Target, a stress-response A/B barrel domain-containing protein: MPQIQRLTLFKIPDAADLDQALAAYAKLEANNQKDGKPYILQMKAYKLHEDERSQGYTLAARTVFASLDDMKYYDNDCPAHGELKATVKPLIKGGPPLVLYMDF

Starting antibody Fv, with VH and VL each numbered sequentially: VH: QVQLQQSGPELVKPGASVKISCKASGYTSTSYFMNWVKQRPGQGLEWIGRIFLLNGGTNYSEKFKGKATLTADKSSSTAYMHLSSLTSVDSAVYFCARENLAMSWFDVMDYWGQGTSVTVSS VL: DILLTQSPAILSVSPGERVSLSCRASQSVYTDLHWYQQRTNGSPRPLIKYASTLVSGIPSRFSGSGSGTDFTLNINSVESEDIADYFCQQDYGYVDTFGAGTKLELK

Structure prediction before any mutation:
Amino acid sequence: MPQIQRLTLFKIPDAADLDQALAAYAKLEANNQKDGKPYILQMKAYKLHEDERSQGYTLAARTVFASLDDMKYYDNDCPAHGELKATVKPLIKGGPPLVLYMDF
Amino acid sequence: QVQLQQSGPELVKPGASVKISCKASGYTSTSYFMNWVKQRPGQGLEWIGRIFLLNGGTNYSEKFKGKATLTADKSSSTAYMHLSSLTSVDSAVYFCARENLAMSWFDVMDYWGQGTSVTVSS
Amino acid sequence: DILLTQSPAILSVSPGERVSLSCRASQSVYTDLHWYQQRTNGSPRPLIKYASTLVSGIPSRFSGSGSGTDFTLNINSVESEDIADYFCQQDYGYVDTFGAGTKLELK
């Protein structure tokens, strides 16, 4: 039963907005719960270096889950992730974030 | 079944305030934005703002800052819009409309309330 | 704010006609443009999301195309129930905006 690694890439062009998004991920780390326990195995968000090959992405978030079921909970039911989405959505320009996940 | 039920019509005098409500049922309201949209008679739609019911976070159209204030009561799944210092240009139908944040960060306003008519008369 | 310009303002049609409604954005919104229908005395409902994706439950005679600044809603064969106002809306910017609408009416 493989763990799931997930990368979420954002186009957030304003520097102050990037700091706000990083703070939102710190809150997610502190507050994520499933059945009263933290369930996200690893998480960190990173400002990206400027490079034309990055196609305008400026922030990357890495999250690791024990299973696809935990990632489904993260997307659909996790209140802490819902708060992160509400905070970060207005900061994004150029379309939705890119979400990639794989066995880990 | 998703349903957004808005409060009834308001007839008010210039300078007054009004608070209209939008009660959500048939889904988990903490996973959605509630948007508010204005429509004057015979006119198009104007977006006022949105509120995230889980934490009360808001953002507003610049035109409506100082005019509209969005609040929510998570326990009753109800969103509210307060309109202040009413004048004739505020006479309109006001809609609430939900926006899903679950699997998609950017989606449409898929379910709309029936609208609340506000009439400002001298 | 991103201005959306819809044309024509009013379009008169006979049943069975093919129609195209235009929406132009004042700057690129990529594909973050949506179409809504509002019948007389009704609430708006979504038809097309992300320029070209048909919303579940909407008849296949509706379709959308475009990206960047120029977008089109098509109705392949107009039916009497399609008589309504049609609005485009963008959510690319920090704030949402709507176009002024196109009124579709019978000849």

All structures and binding outcomes here were computed predictions, with no experiment behind them.

In trial 1, the VH Leu101Pro variant was predicted to lose affinity relative to the starting design, which remained the running best. Leu101, in CDR-H3, had rested against target Lys85 and hydrogen-bonded to it through its own backbone. With proline, no reliable complex could be modelled, perhaps because the ring restricted the loop shape needed for that bond.

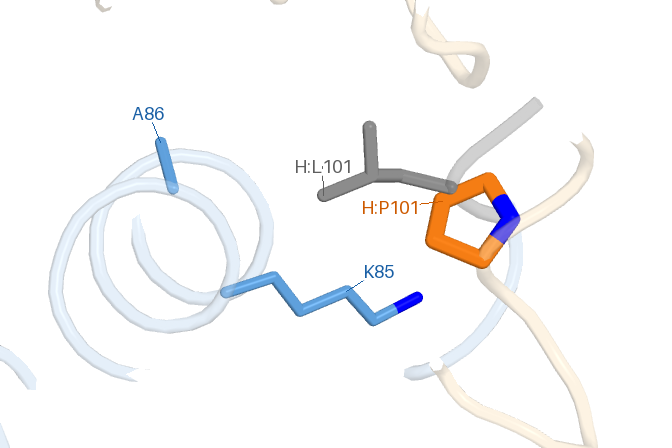
VH Leu101Pro beside target Lys85 and Ala86, with the old side chain gray, the new one orange and target residues blue. Throughout, dashed lines are the polar contacts of just the one model drawn; the description keeps to bonds found in a majority of the models.

For trial 2, VH Phe33His/Phe106Trp, the predicted effect on binding was unfavorable. Phe33 in CDR-H1 had touched target Ala86 and Lys89, while Phe106 in CDR-H3 had lain against target Lys89, Ile92, Gly95 and Pro96. The variant could not be placed with confidence. Histidine is more polar than phenylalanine and tryptophan is bulkier, and either change might have spoiled the fit.

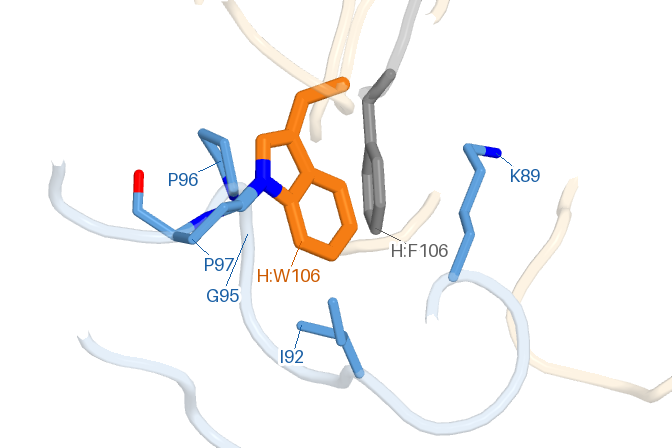
VH Phe106Trp with target Lys89, Ile92, Gly95, Pro96 and Pro97.

Trial 3 predicted that VL Tyr94Lys would probably leave binding untouched. In CDR-L3, the lysine kept the tyrosine's contact with target Pro90 and added a salt bridge to target Asp17. Exposed charge pairs often barely repay the cost of shedding water, which may explain the tie. The running best kept its tyrosine.

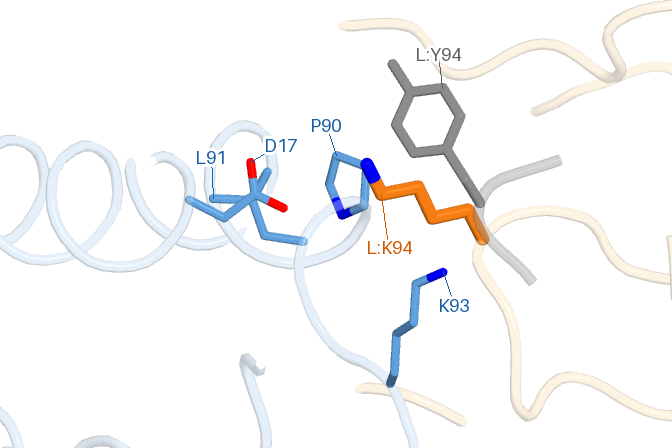
VL Tyr94Lys with target Asp17, Pro90, Leu91 and Lys93.

With VL Thr31Ser, in trial 4, the binder was expected to bind just as before. Neither residue at this CDR-L1 position made a lasting contact with the target, so the missing methyl group apparently mattered little in this design. The replacement was not carried forward.

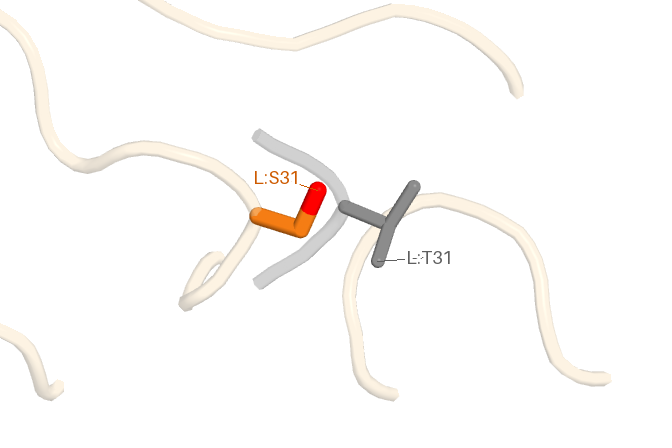
VL Thr31Ser, with no target residue near enough to draw.

With VH Trp105Lys in place, the modelled binder of trial 5 appeared to match the running best. The CDR-H3 tryptophan had nestled among target Phe10, Leu84, Lys85, Val88, Lys89, Ile92 and Pro97, its backbone hydrogen-bonding to Lys89. The lysine instead touched target Asp75's neighbor Asn76, and the antibody sat differently on the target. The tie therefore did not show that lysine suited the largely nonpolar patch, and tryptophan stayed.

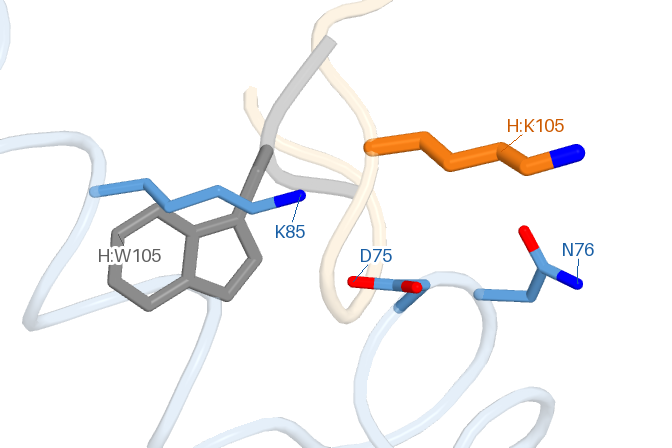
VH Trp105Lys with target Asp75, Asn76 and Lys85, the old binder superimposed on the new pose.

Trial 6, VH Phe52Trp/Phe106Trp, weakened predicted binding. Phe52 in CDR-H2 had sat against target Gly82 and Ala86, small helix residues that let a ring come close. With both rings enlarged, no dependable binding arrangement emerged. VH Phe106Trp was shared with trial 2, making crowding near target Gly95 and Pro96 a plausible cause, but neither trial isolated it.

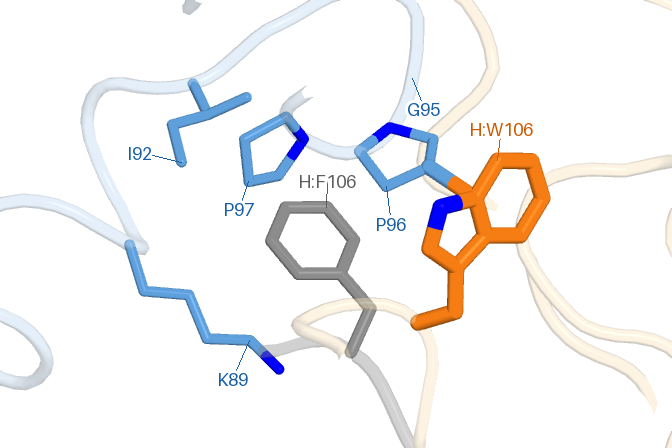
VH Phe106Trp beside target Lys89, Ile92 and Gly95 through Pro97.

In trial 7, the VH Phe52Tyr variant was predicted to keep the affinity of the running best. Tyrosine preserved the contacts with target Gly82 and Ala86 and also reached target Glu83. The site seemed to have room for a hydroxyl without rewarding it, and phenylalanine was retained.

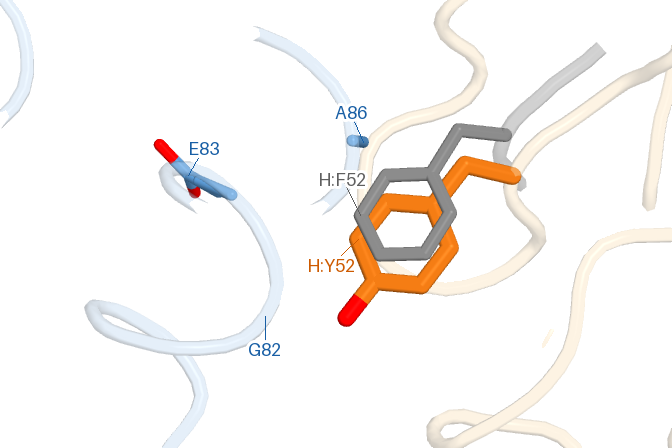
VH Phe52Tyr with target Gly82, Glu83 and Ala86.

For trial 8, VH Ala102Asn, the computed effect on binding was null. Both residues at this CDR-H3 position hydrogen-bonded to target Lys85 through the backbone, an interaction that needs no particular side-chain group. Asparagine also leaned on target Asn76, to no evident benefit, and was not adopted.

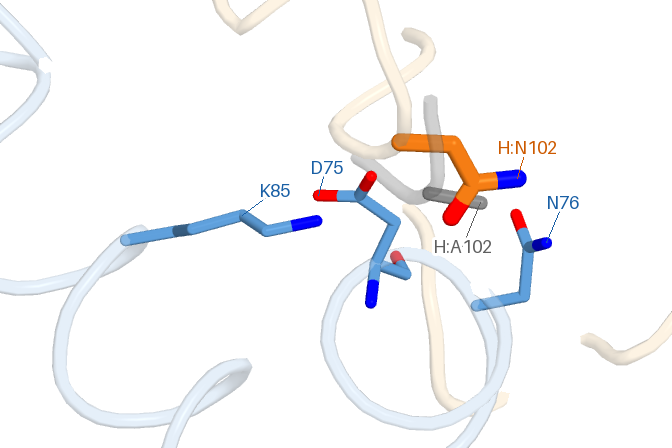
VH Ala102Asn with target Asp75, Asn76 and Lys85.

Trial 9 predicted that VH Phe33Tyr/Asp107Trp would probably improve binding, and this variant became the running best. Tyr33 still touched target Ala86 and now hydrogen-bonded to its backbone, though it gave up the phenylalanine's contact with target Lys89. In CDR-H3, Asp107 had had no stable partner on the target, whereas tryptophan lay against target Lys89, Ile92 and Pro97.

Elsewhere, VL Tyr50 gained contact with target Gly95, VH Ala102 lost its backbone bond to target Lys85, and VH Trp105 lost both its bond and its packing with target Lys89. The new hydroxyl bond, the added nonpolar burial or both may have outweighed those losses, but the replacements could not be credited separately.

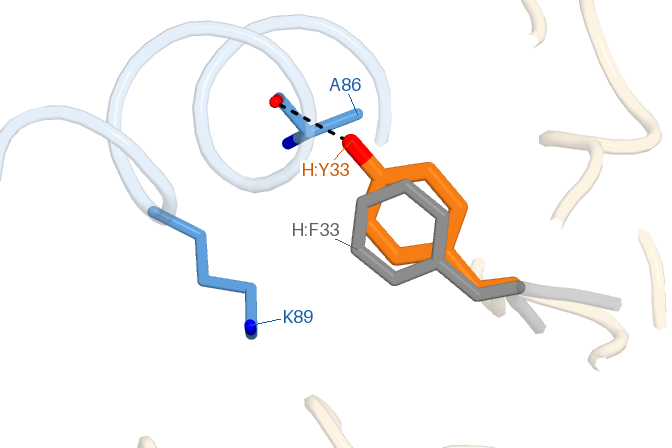
VH Phe33Tyr with target Ala86 and Lys89.

With VL Tyr92Ile, in trial 10, the binder was expected to bind more avidly, and the replacement was carried forward. The CDR-L3 tyrosine had rested against target Lys93. Isoleucine kept that contact and added a hydrogen bond from its backbone to the same lysine. The smaller, branched side chain may have let the main chain settle into a better bonding position.

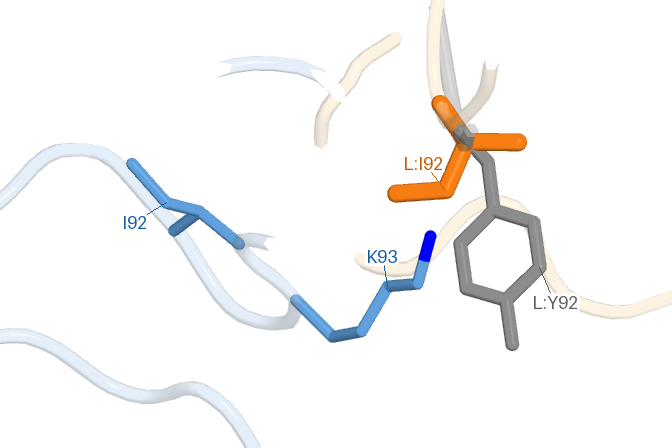
VL Tyr92Ile with target Ile92 and Lys93.

With VH Met103Glu in place, the modelled binder of trial 11 appeared to outbind the running best, and took its place. The CDR-H3 methionine had touched target Asn76, and its backbone had hydrogen-bonded to that residue and to the backbone of target Asp75. Glutamate only grazed Asn76, so the contacts did not explain the gain. A charged side chain may simply have been better suited to facing water.

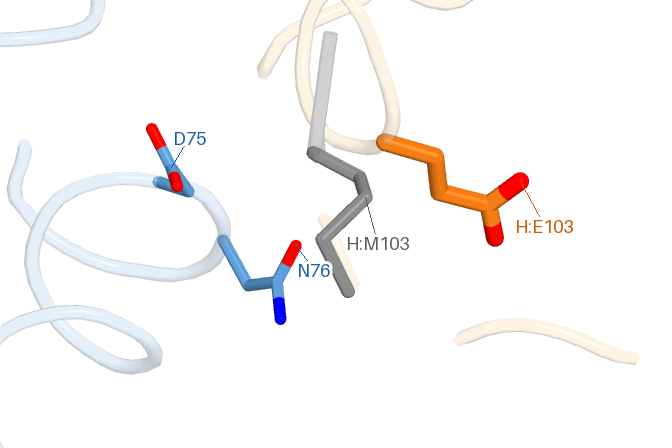
VH Met103Glu with target Asp75 and Asn76.

Trial 12, VH Leu101Glu, weakened predicted binding. Glutamate still lay against target Lys85 but formed no salt bridge with it, and the backbone hydrogen bond to that lysine disappeared. VH Thr28 gained packing and a hydrogen bond with target Asp77, which evidently did not compensate. Together with the proline result, this suggested that leucine helped hold the loop in a shape that presented its backbone to the lysine.

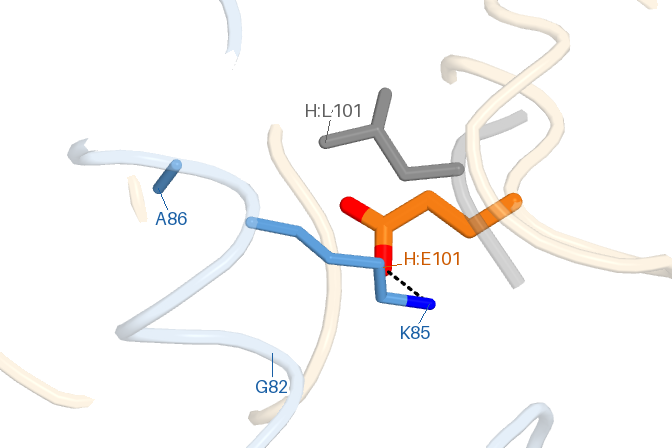
VH Leu101Glu with target Gly82, Lys85 and Ala86.

In trial 13, the VL Thr31Ser variant was predicted to lose affinity for the target. In the running best, Thr31 now hydrogen-bonded to the backbone of target Gly94, whereas serine merely brushed target Gly94 and Gly95. VH Thr28 again engaged target Asp77, and VH Trp107 gained contact with target Ile92. Threonine's methyl group probably helped aim its hydroxyl, which would explain why the same replacement had been neutral in trial 4, when there was no bond to lose.

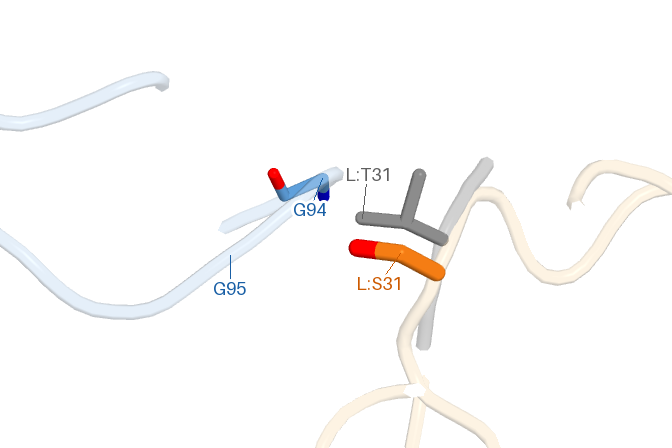
VL Thr31Ser with target Gly94 and Gly95.

For trial 14, VH Gly57Tyr, the computed effect on binding was unfavorable. Neither residue at this CDR-H2 position touched the target consistently. However, nearby VH Asn55 lost its hydrogen bond to target Glu83, and VH Arg50 came close to the likewise positive target Lys89, while VH Thr28 picked up target Asp77. The harm seemed indirect, possibly because the loop needed glycine's small size or backbone freedom.

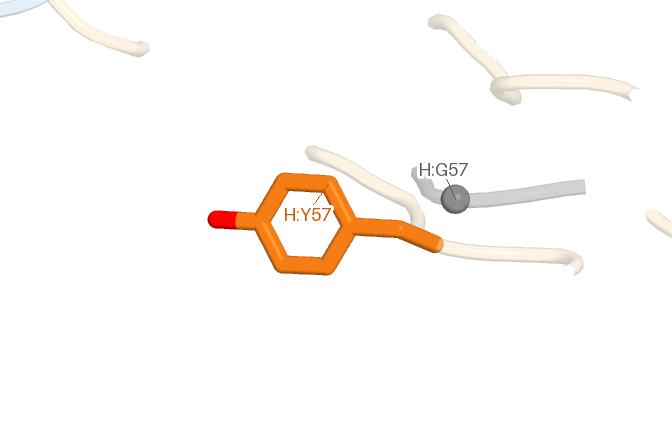
VH Gly57Tyr, with no target residue within drawing distance.

Trial 15 predicted that VH Trp105Pro would probably leave binding about the same. Tryptophan had covered target Phe10, Lys85, Ile92 and Pro97, while proline only skimmed target Pro96 and Pro97. The bond from VH Asn55 to target Glu83 was also lost. The contacts did not account for the tie, although it hinted, as the lysine variant had, that this tryptophan mattered less than its extensive packing implied. The running best was unchanged.

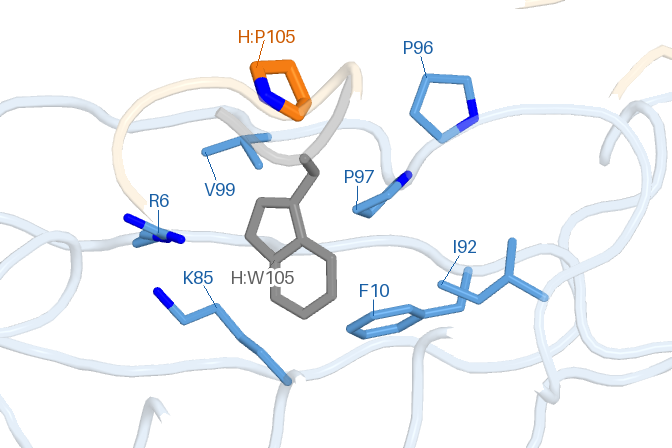
VH Trp105Pro with target Arg6, Phe10, Lys85, Ile92, Pro96, Pro97 and Val99.

With VL Thr31Tyr, in trial 16, the binder was expected to bind less avidly. Tyrosine leaned on target Gly94 but lacked threonine's hydrogen bond to its backbone. New bonds from VH Thr28 to target Asp77 and from VL Tyr50 to the backbone of target Gly95 did not make up the difference. Since serine and tyrosine both carry a hydroxyl, its exact placement seemed to be what counted.

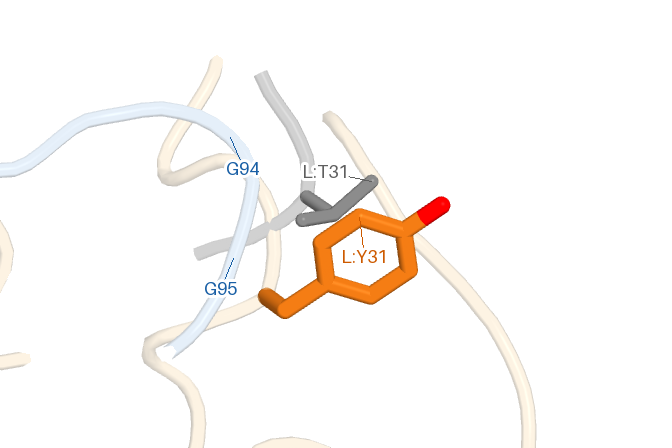
VL Thr31Tyr with target Gly94 and Gly95.

With VH Leu101Glu/Trp105Ile in place, the modelled binder of trial 17 appeared to underperform the running best. Glu101 kept neither of leucine's interactions with target Lys85. Ile105 touched target Pro96, Pro97 and Val99, leaving behind target Phe10, Lys85 and Ile92. VH Tyr33 also lost its bond to target Ala86, while VH Thr28 engaged target Asp77. Glu101 had been unfavorable alone and could have sufficed here, leaving isoleucine's share unknown.

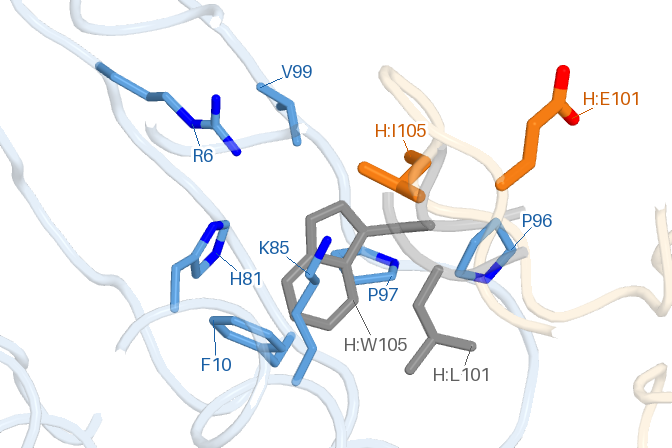
VH Leu101Glu/Trp105Ile with target Arg6, Phe10, His81, Lys85, Pro96, Pro97 and Val99.

The overall best was the design from trial 11, carrying VH Phe33Tyr/Met103Glu/Asp107Trp and VL Tyr92Ile. It was predicted to bind far better than the starting design, and its interface was modelled with confidence.

Final sequence: VH: QVQLQQSGPELVKPGASVKISCKASGYTSTSYYMNWVKQRPGQGLEWIGRIFLLNGGTNYSEKFKGKATLTADKSSSTAYMHLSSLTSVDSAVYFCARENLAESWFWVMDYWGQGTSVTVSS VL: DILLTQSPAILSVSPGERVSLSCRASQSVYTDLHWYQQRTNGSPRPLIKYASTLVSGIPSRFSGSGSGTDFTLNINSVESEDIADYFCQQDIGYVDTFGAGTKLELK

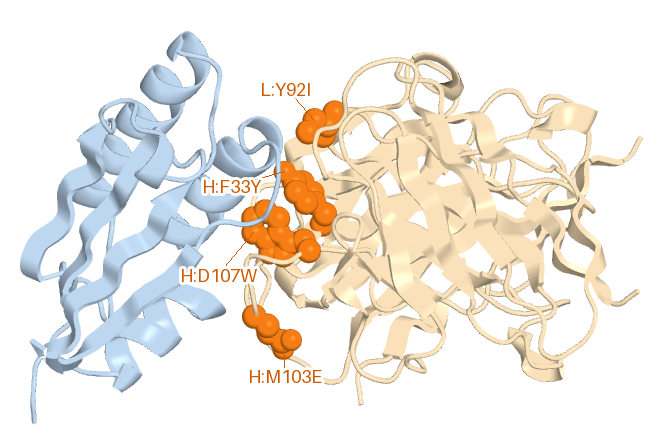
The whole final complex, with the target pale blue, the binder pale orange and side chains that differ from the start as orange spheres.

The predictions favored a binder that gripped both the target helix around Lys85 and Lys89 and the following loop, Ile92 to Pro97. Along the helix, this meant a phenylalanine or tyrosine ring at VH 52 over target Gly82 and Ala86, leucine at VH 101 with its backbone bonded to target Lys85, and polar VH Asn55 at target Glu83. Tyrosine at VH 33 and tryptophan at VH 107 were favored as a pair, bonding to the backbone of target Ala86 and covering target Lys89, respectively. Acidic VH Glu99 and VL Asp91 formed salt bridges with that lysine, though neither was varied.

Along the loop, the predictions favored hydrogen bonds involving the main chain, with threonine at VL 31 reaching target Gly94, VL Asp32 reaching target Gly94 and Gly95, and isoleucine at VL 92 offering its backbone to target Lys93. VH Phe106 supplied a ring against target Pro96. Glutamate was preferred to methionine at VH 103 despite scant contact, while VH 105 tolerated very different side chains.

The changes predicted to be worth avoiding were proline or glutamate at VH 101, tyrosine at VH 57, serine or tyrosine at VL 31 once its bond had formed and, less certainly, tryptophan at VH 106. Extra contacts with target Asp17 or Asp77 never came with better predicted binding.